# Side-chain requirements of a nanobody directed at an acyl-CoA thioesterase

The target was an acyl-CoA thioesterase from the Terrabacteria group, possibly a single domain of the protein. The binding site spanned a helical surface, neighbouring strands and nearby loops. All structures and outcomes described here were computed, and none was measured experimentally.

Target sequence: MEMEKRKVSDSIVETVHMVRPQHLNASDRLFGGALMQWIDEVAGMVAKRHTRRNVITASVDSLSFLRGAYVKDTVVIIGKVTYVGNTSMEVKVDTYVEALSGERTPINHAYFTMVALDKNDRPVRVPRLELETEEEKEEWDKGEKRRELRMMRKEEGL

Starting nanobody: EVQLQASGGGFVQPGGSLRLSCAASGYAFFFIVRGWFRQAPGKEREFVSAIYLGSSANTYYADSVKGRFTISRDNSKNTVYLQMNSLRAEDTATYYCAPSNNLLRYDDPSAYAYWGQGTQVTVSS

Predicted complex (target, then binder):
Amino acid sequence: MEMEKRKVSDSIVETVHMVRPQHLNASDRLFGGALMQWIDEVAGMVAKRHTRRNVITASVDSLSFLRGAYVKDTVVIIGKVTYVGNTSMEVKVDTYVEALSGERTPINHAYFTMVALDKNDRPVRVPRLELETEEEKEEWDKGEKRRELRMMRKEEGL
Amino acid sequence: EVQLQASGGGFVQPGGSLRLSCAASGYAFFFIVRGWFRQAPGKEREFVSAIYLGSSANTYYADSVKGRFTISRDNSKNTVYLQMNSLRAEDTATYYCAPSNNLLRYDDPSAYAYWGQGTQVTVSS
């Protein structure tokens, strides 16, 4: 079969959560475990949409915590594929607090390395990424650089 | 600042049970893995168990503890537990927990950071 190719826009996921009392730590802020769970779910959904396969999170890079979130805040989480390798893909997940005005203030940026699996839990080739915009092309170039840095860190950690 | 506090250690007879807890404090972190490691005097720190903290609860065990130890999590308390059953003398060690963002190296201590104080487990007759 000719190599499958999918647009970035074909797999974008947006989710919205209201911060409730059960999501708060002792300092009345959204605790990292709940936020991490929501972010990981978005990364997984994006990767599943791109590949139509089971996926695993292999690693997470560039986690930025810019500010906290509080009870009754609306949290918006947006994920999209930025780069694909052979059996892996990079998913950028951006997290915002959305005001009543609709203004969004970023609270987290993360890059997930996701791996697609076949029915035997072995890595399988993923569809290629069709780039439609200049922003997507820039994200691809940056994604390739992040992958190179990730591989260099792994070698140096040996 | 991220801090992990391991607790629940103690003295137990062979065949006994203990439950360890690993509570994380601090809000400024996102980690996908929590791992348990142990170190006996004069030995290297060795992998015991790990759990994925994301949307699924994948668990991993060293061969020496499979079937005897069970790792679990309570994400609402940012806490991971290690239930240790059928304890043996060779399980005697200081037990440490640590976080990581690299699931592929879940059994590699160099992939973990923010090591806290351990909790002592002593198994003797």

Residues were numbered sequentially along each chain, without an antibody numbering scheme. Each step edited the best design so far and was judged against it.

## Step 1: CDR1 and CDR3

Through p.Phe30Ser + p.Phe31His + p.Asn101His + p.Leu104Phe the binder was modified, and its predicted affinity fell sharply. No reliable pose emerged, and the edits were dropped. Binder Phe30 had filled a largely hydrophobic patch including target Leu35, Met36, Leu63 and Phe65, which serine would cover poorly. Binder Asn101 and Leu104 had rested against the target strand, however, so no single edit could be blamed.

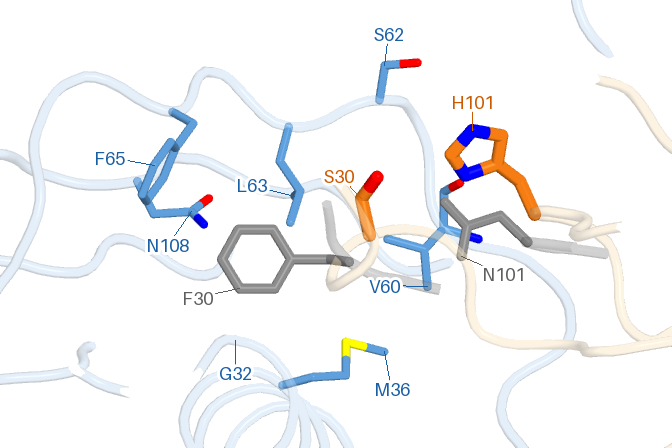
Edits p.Phe30Ser + p.Asn101His near target Met36, Val60, Leu63 and Phe65, with old side chains gray, new ones orange and target residues blue. In every panel, a dashed line is a polar contact in that particular model; the discussion ignores those that don't recur across predictions.

## Step 2: CDR1 and CDR2

Compared with the best design so far, p.Phe30Met + p.Tyr52Phe produced tighter predicted binding, and both were kept. Binder Met30 retained only target Leu63 from the former patch. Binder Phe52 lacked tyrosine's hydrogen bonds to target Asp40 and Thr57 but lay against both residues. Those bonds were apparently dispensable, although the thinner contacts did not explain the gain.

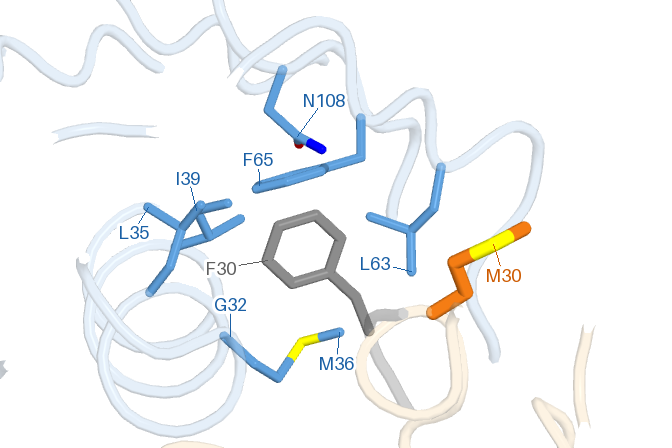
Edit p.Phe30Met beside target Leu35, Met36, Leu63 and Phe65.

## Step 3: All three CDRs

When p.Phe29Tyr + p.Ile32Thr + p.Leu53Asp + p.Asn101Met was introduced, predicted binding weakened greatly, and the variant, which could not be placed reliably, was discarded. Binder Phe29 had contacted target Gly32 and Phe65, while binder Ile32 had met target Met36, Ser59 and Val60. Added polarity at these mostly nonpolar contacts was a plausible cause, though untested on its own here.

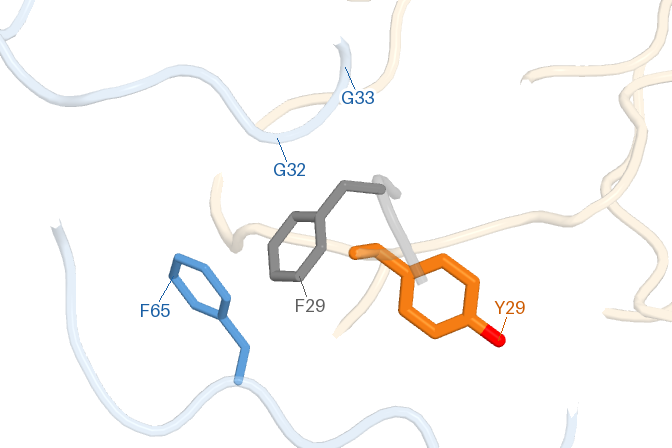
Edit p.Phe29Tyr, laid onto the earlier pose, near target Gly32, Gly33 and Phe65.

## Step 4: CDR2 and CDR3

With p.Phe52Tyr + p.Asn102Pro, predicted affinity dropped steeply, and the pair was set aside without a dependable pose. Since Tyr52 had been accommodated in the starting binder, proline was the likelier cause. Binder Asn102 had only grazed target Ala58 and Ser59, but its neighbours hydrogen-bonded to the target backbone, an arrangement that proline could distort.

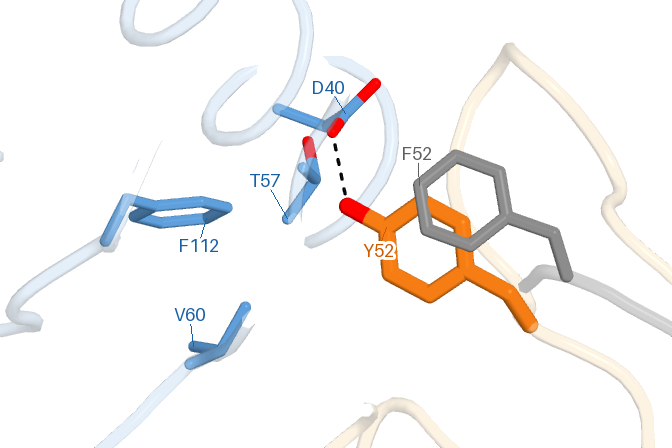
Edit p.Phe52Tyr near target Asp40, Thr57, Val60 and Phe112.

## Step 5: CDR2 and CDR3

Relative to the best design so far, p.Phe52Asn + p.Asn102Glu gave much looser predicted binding and was rejected. Binder Asn52 no longer held steady contact with target Asp40 or Thr57, whereas binder Glu102 remained as peripheral as its predecessor. This pointed to the loss of the aromatic ring without proving it responsible.

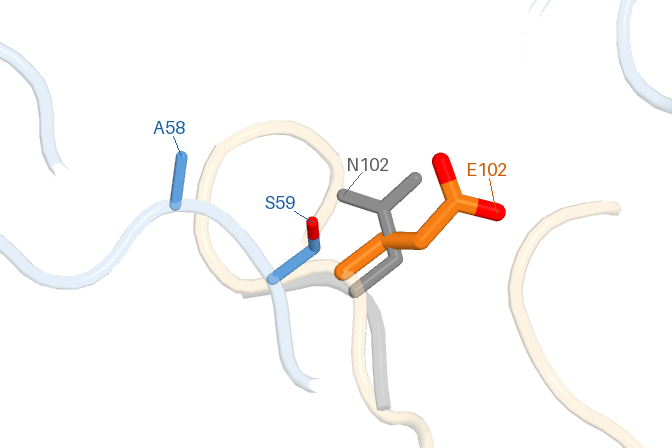
Edit p.Asn102Glu beside target Ala58 and Ser59.

## Step 6: CDR3

Once p.Leu103Ala was introduced, predicted binding improved, and the edit was carried forward. Binder Ala103 preserved the main-chain hydrogen bond with target Ala58 and also packed against that residue, which leucine had ceased to do. Binder Ile32 exchanged target Ser59 for Asp40. A smaller side chain probably let the loop settle against the strand.

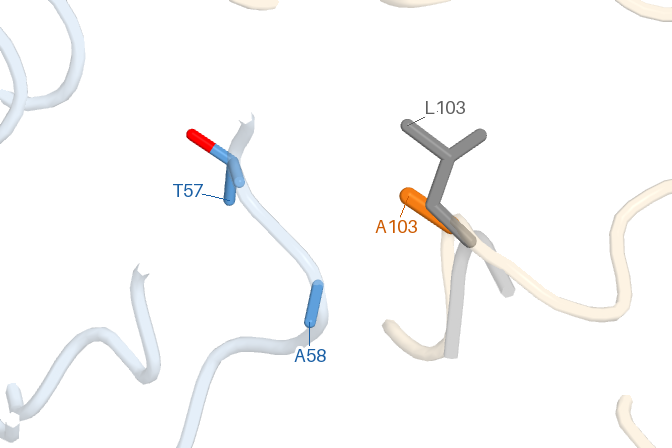
Edit p.Leu103Ala beside target Thr57 and Ala58.

## Step 7: CDR1 and CDR3

The binder was next modified through p.Tyr27Val + p.Asn102Leu + p.Ala103Val + p.Ser110His, and its predicted affinity rose, so all four were kept. Binder Val103 maintained the bond to target Ala58 and extended its packing to Thr57, while binder Ile32 reached target Phe112. Binder Val27 gave up target Phe65, Leu102 stayed marginal, and His110 made no lasting contact. Compact, strand-favoring valine at 103 offered a reasonable explanation, but was not tested alone.

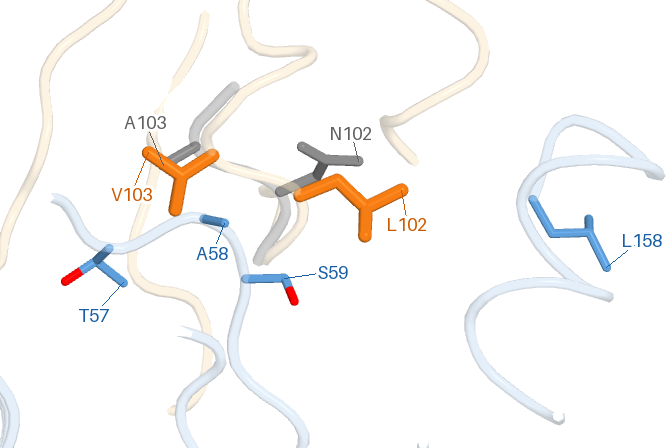
Edits p.Ala103Val + p.Asn102Leu near target Thr57, Ala58, Ser59 and Leu158.

## Step 8: CDR1 and CDR3

Against the best design so far, p.Phe31Tyr + p.Val103Leu + p.Arg105Ile + p.His110Asp produced far looser predicted binding and was abandoned. No trustworthy pose was available to separate the effects. The edits restored the leucine disfavored in step 6 and removed the binder's Arg105 side chain, which had hydrogen-bonded to the backbone of target Leu158.

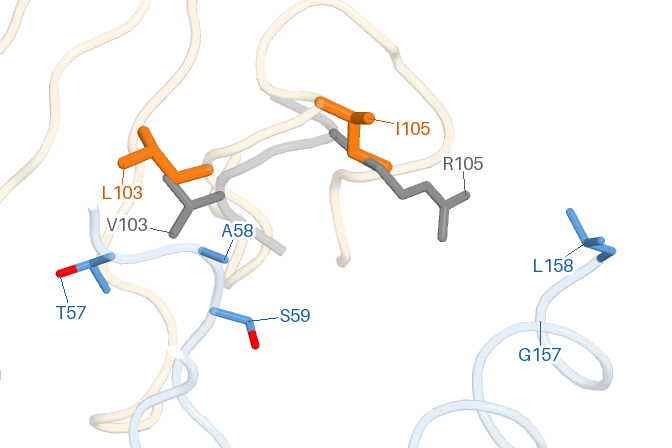
Edits p.Val103Leu + p.Arg105Ile near target Thr57, Ala58 and Leu158.

## Step 9: CDR1

When p.Phe29Glu was introduced, predicted binding weakened markedly, and phenylalanine was retained. The ring had rested on target Gly32, whereas glutamate only brushed that residue and others, including Leu35 and Met36. Binder Ile32 lost target Phe112, and binder Asn101 lost its packing on target Val60, although binder Met30 gained contacts. A charge seemed poorly suited to this nonpolar surface.

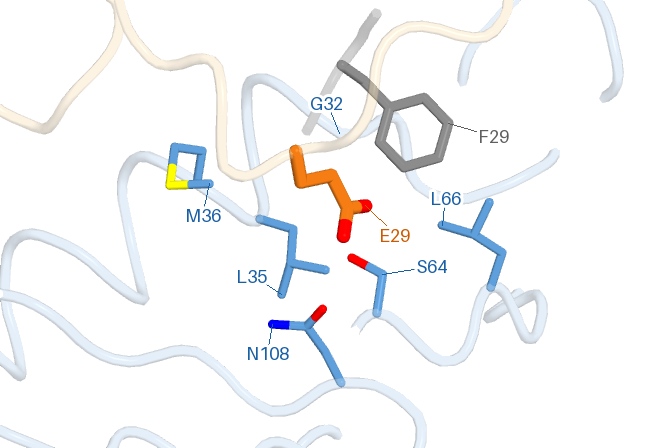
Edit p.Phe29Glu near target Gly32, Leu35 and Met36, with the old binder laid onto the new pose.

## Step 10: CDR1 and CDR2

With p.Phe29Ile + p.Leu53Met, predicted affinity held roughly steady, and the best design so far was left unchanged. Binder Ile29 packed against target Gly32, Leu35 and Met36, while binder Met53, like leucine, scarcely reached target Met36 and Gln37. Together with step 9, this suggested that position 29 needed hydrophobic bulk, though not necessarily a ring.

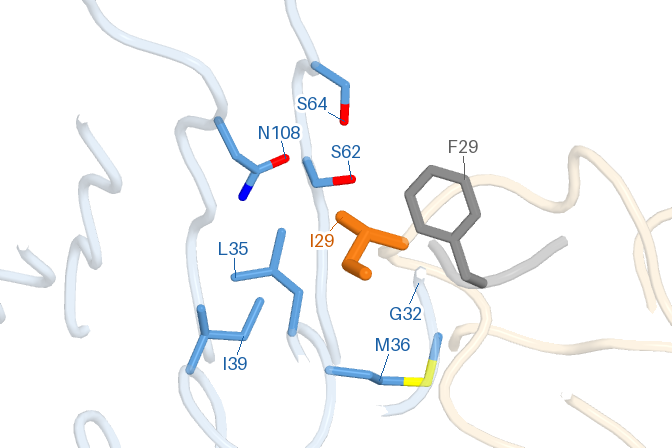
Edit p.Phe29Ile near target Gly32, Leu35 and Met36, with the old binder laid onto the new pose.

## Step 11: CDR3

Compared with the best design so far, p.Leu104Ser produced much looser predicted binding and was not kept. Binder Ser104 preserved the main-chain hydrogen bond with target Ala58 but lost leucine's packing there. New contacts from binder Phe29 and Met30 to target Phe65 did not compensate. Backbone pairing apparently needed the support of a nonpolar side chain.

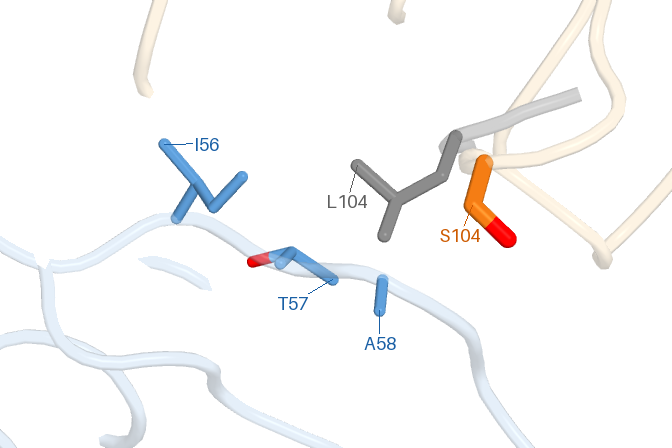
Edit p.Leu104Ser beside target Ile56, Thr57 and Ala58.

## Step 12: All three CDRs

Upon introduction of p.Val27Tyr + p.Phe52Asn + p.Val103His + p.Arg105Asn, predicted binding deteriorated severely, and the variant was discarded with its pose unresolved. It removed the binder's ring from target Asp40 and Thr57, placed a larger, polar residue at binder position 103, and shortened the side chain that had reached target Leu158. Any of these could have contributed.

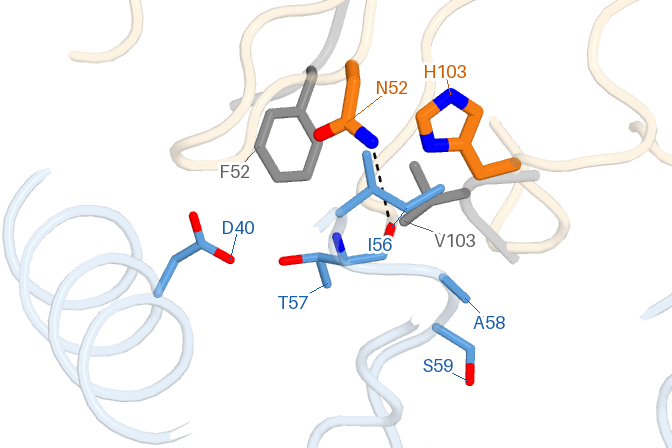
Edits p.Val103His + p.Phe52Asn near target Asp40, Thr57 and Ala58.

## Step 13: CDR2

Through p.Phe52Asp alone, the binder's predicted affinity fell steeply, and the edit was rejected. Binder Asp52 made no stable contact, and packing also disappeared between binder Ile32 and target Phe112, and between binder Ser55 and target Asp40. Repulsion from target Asp40 was possible, but neutral asparagine had also lost contact in step 5, making the missing ring the likelier common cause.

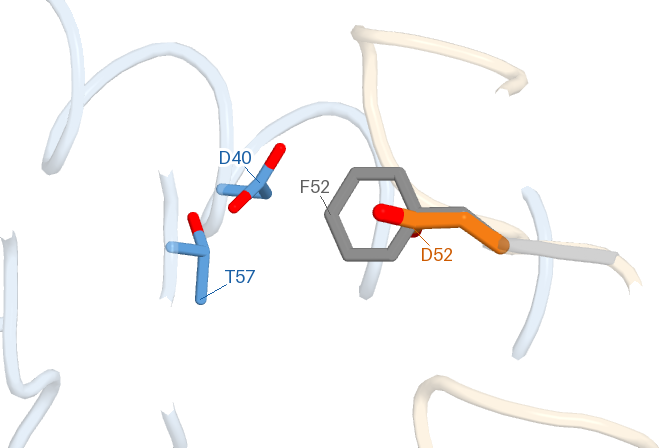
Edit p.Phe52Asp beside target Asp40 and Thr57.

## Step 14: CDR3

Relative to the best design so far, p.Leu102Asn + p.Val103Leu + p.Arg105Glu + p.His110Asp gave looser predicted binding and was dropped. The pose shifted, and binder Leu103 kept its backbone bond but not valine's packing on target Thr57 and Ala58. Binder Glu105 traded the hydrogen bond to target Leu158 for a salt bridge with target Lys154, which evidently did not offset the other changes.

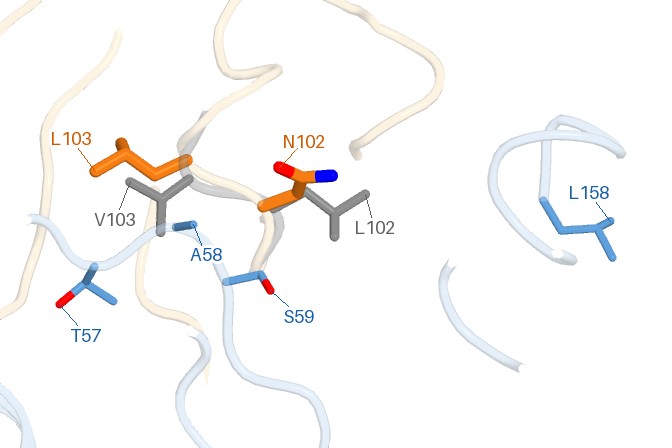
Edits p.Val103Leu + p.Leu102Asn near target Thr57, Ala58, Ser59 and Leu158.

## Step 15: CDR2 and CDR3

When p.Ser55Thr + p.Arg105His was introduced, predicted binding weakened, and neither edit was retained. Binder Thr55 preserved serine's hydrogen bonds to target Asp40 and added one to the Glu41 backbone, but lost packing on both residues. Binder His105 gave up target Leu158 and merely skimmed target Lys154. Either loss might have accounted for the decline.

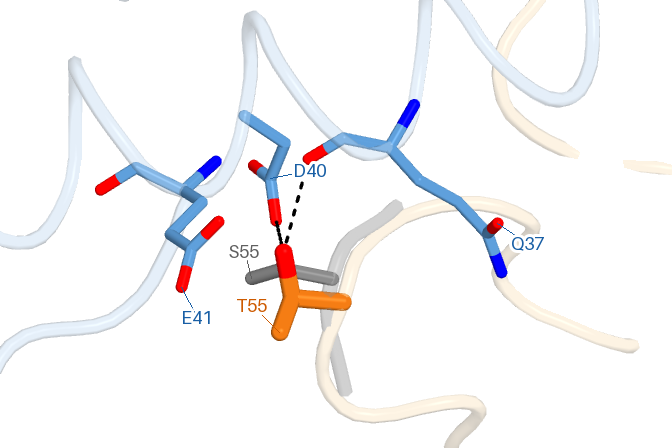
Edit p.Ser55Thr near target Gln37, Asp40 and Glu41.

## The final design and the target's preferences

The best design overall came from step 7 and carried p.Tyr27Val + p.Phe30Met + p.Tyr52Phe + p.Asn102Leu + p.Leu103Val + p.Ser110His. Its interface was modelled confidently, and it was predicted to bind far better than the starting nanobody.

Final nanobody: EVQLQASGGGFVQPGGSLRLSCAASGVAFMFIVRGWFRQAPGKEREFVSAIFLGSSANTYYADSVKGRFTISRDNSKNTVYLQMNSLRAEDTATYYCAPSNLVLRYDDPHAYAYWGQGTQVTVSS

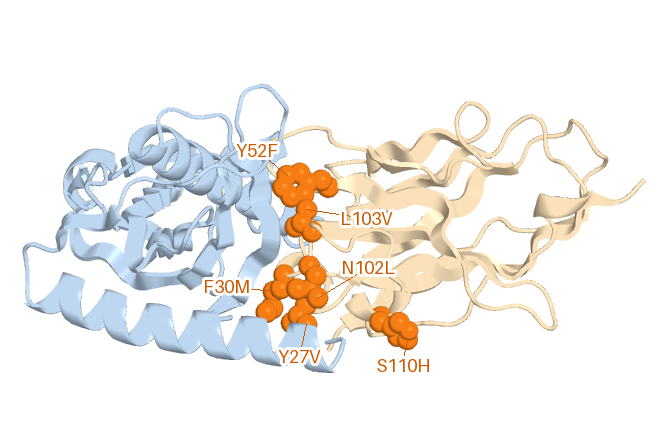
The whole final complex, with the target pale blue, the binder pale orange and side chains that differ from the start as orange spheres.

The predictions favored a CDR3 paired with the target strand, with binder Asn101 bonding through its backbone to target Val60, and binder positions 103 and 104 to target Ala58. They preferred a compact nonpolar residue at 103, valine or alanine, and leucine at 104. Along the helical surface, they favored hydrophobic bulk at binder position 29 against target Gly32, and phenylalanine at 52 against target Asp40 and Thr57. Binder Ile32, Ser55 and Arg105 supplied further contacts to target Met36, Asp40 and Leu158, respectively, although none was edited alone.

The clearest choices to avoid were acidic residues at binder positions 29 and 52, serine at 104 and leucine at 103, with weaker evidence against asparagine at 52 and proline at 102. Overall, the predictions favored well-fitted nonpolar packing around the backbone pairing over additional polar side-chain bonds.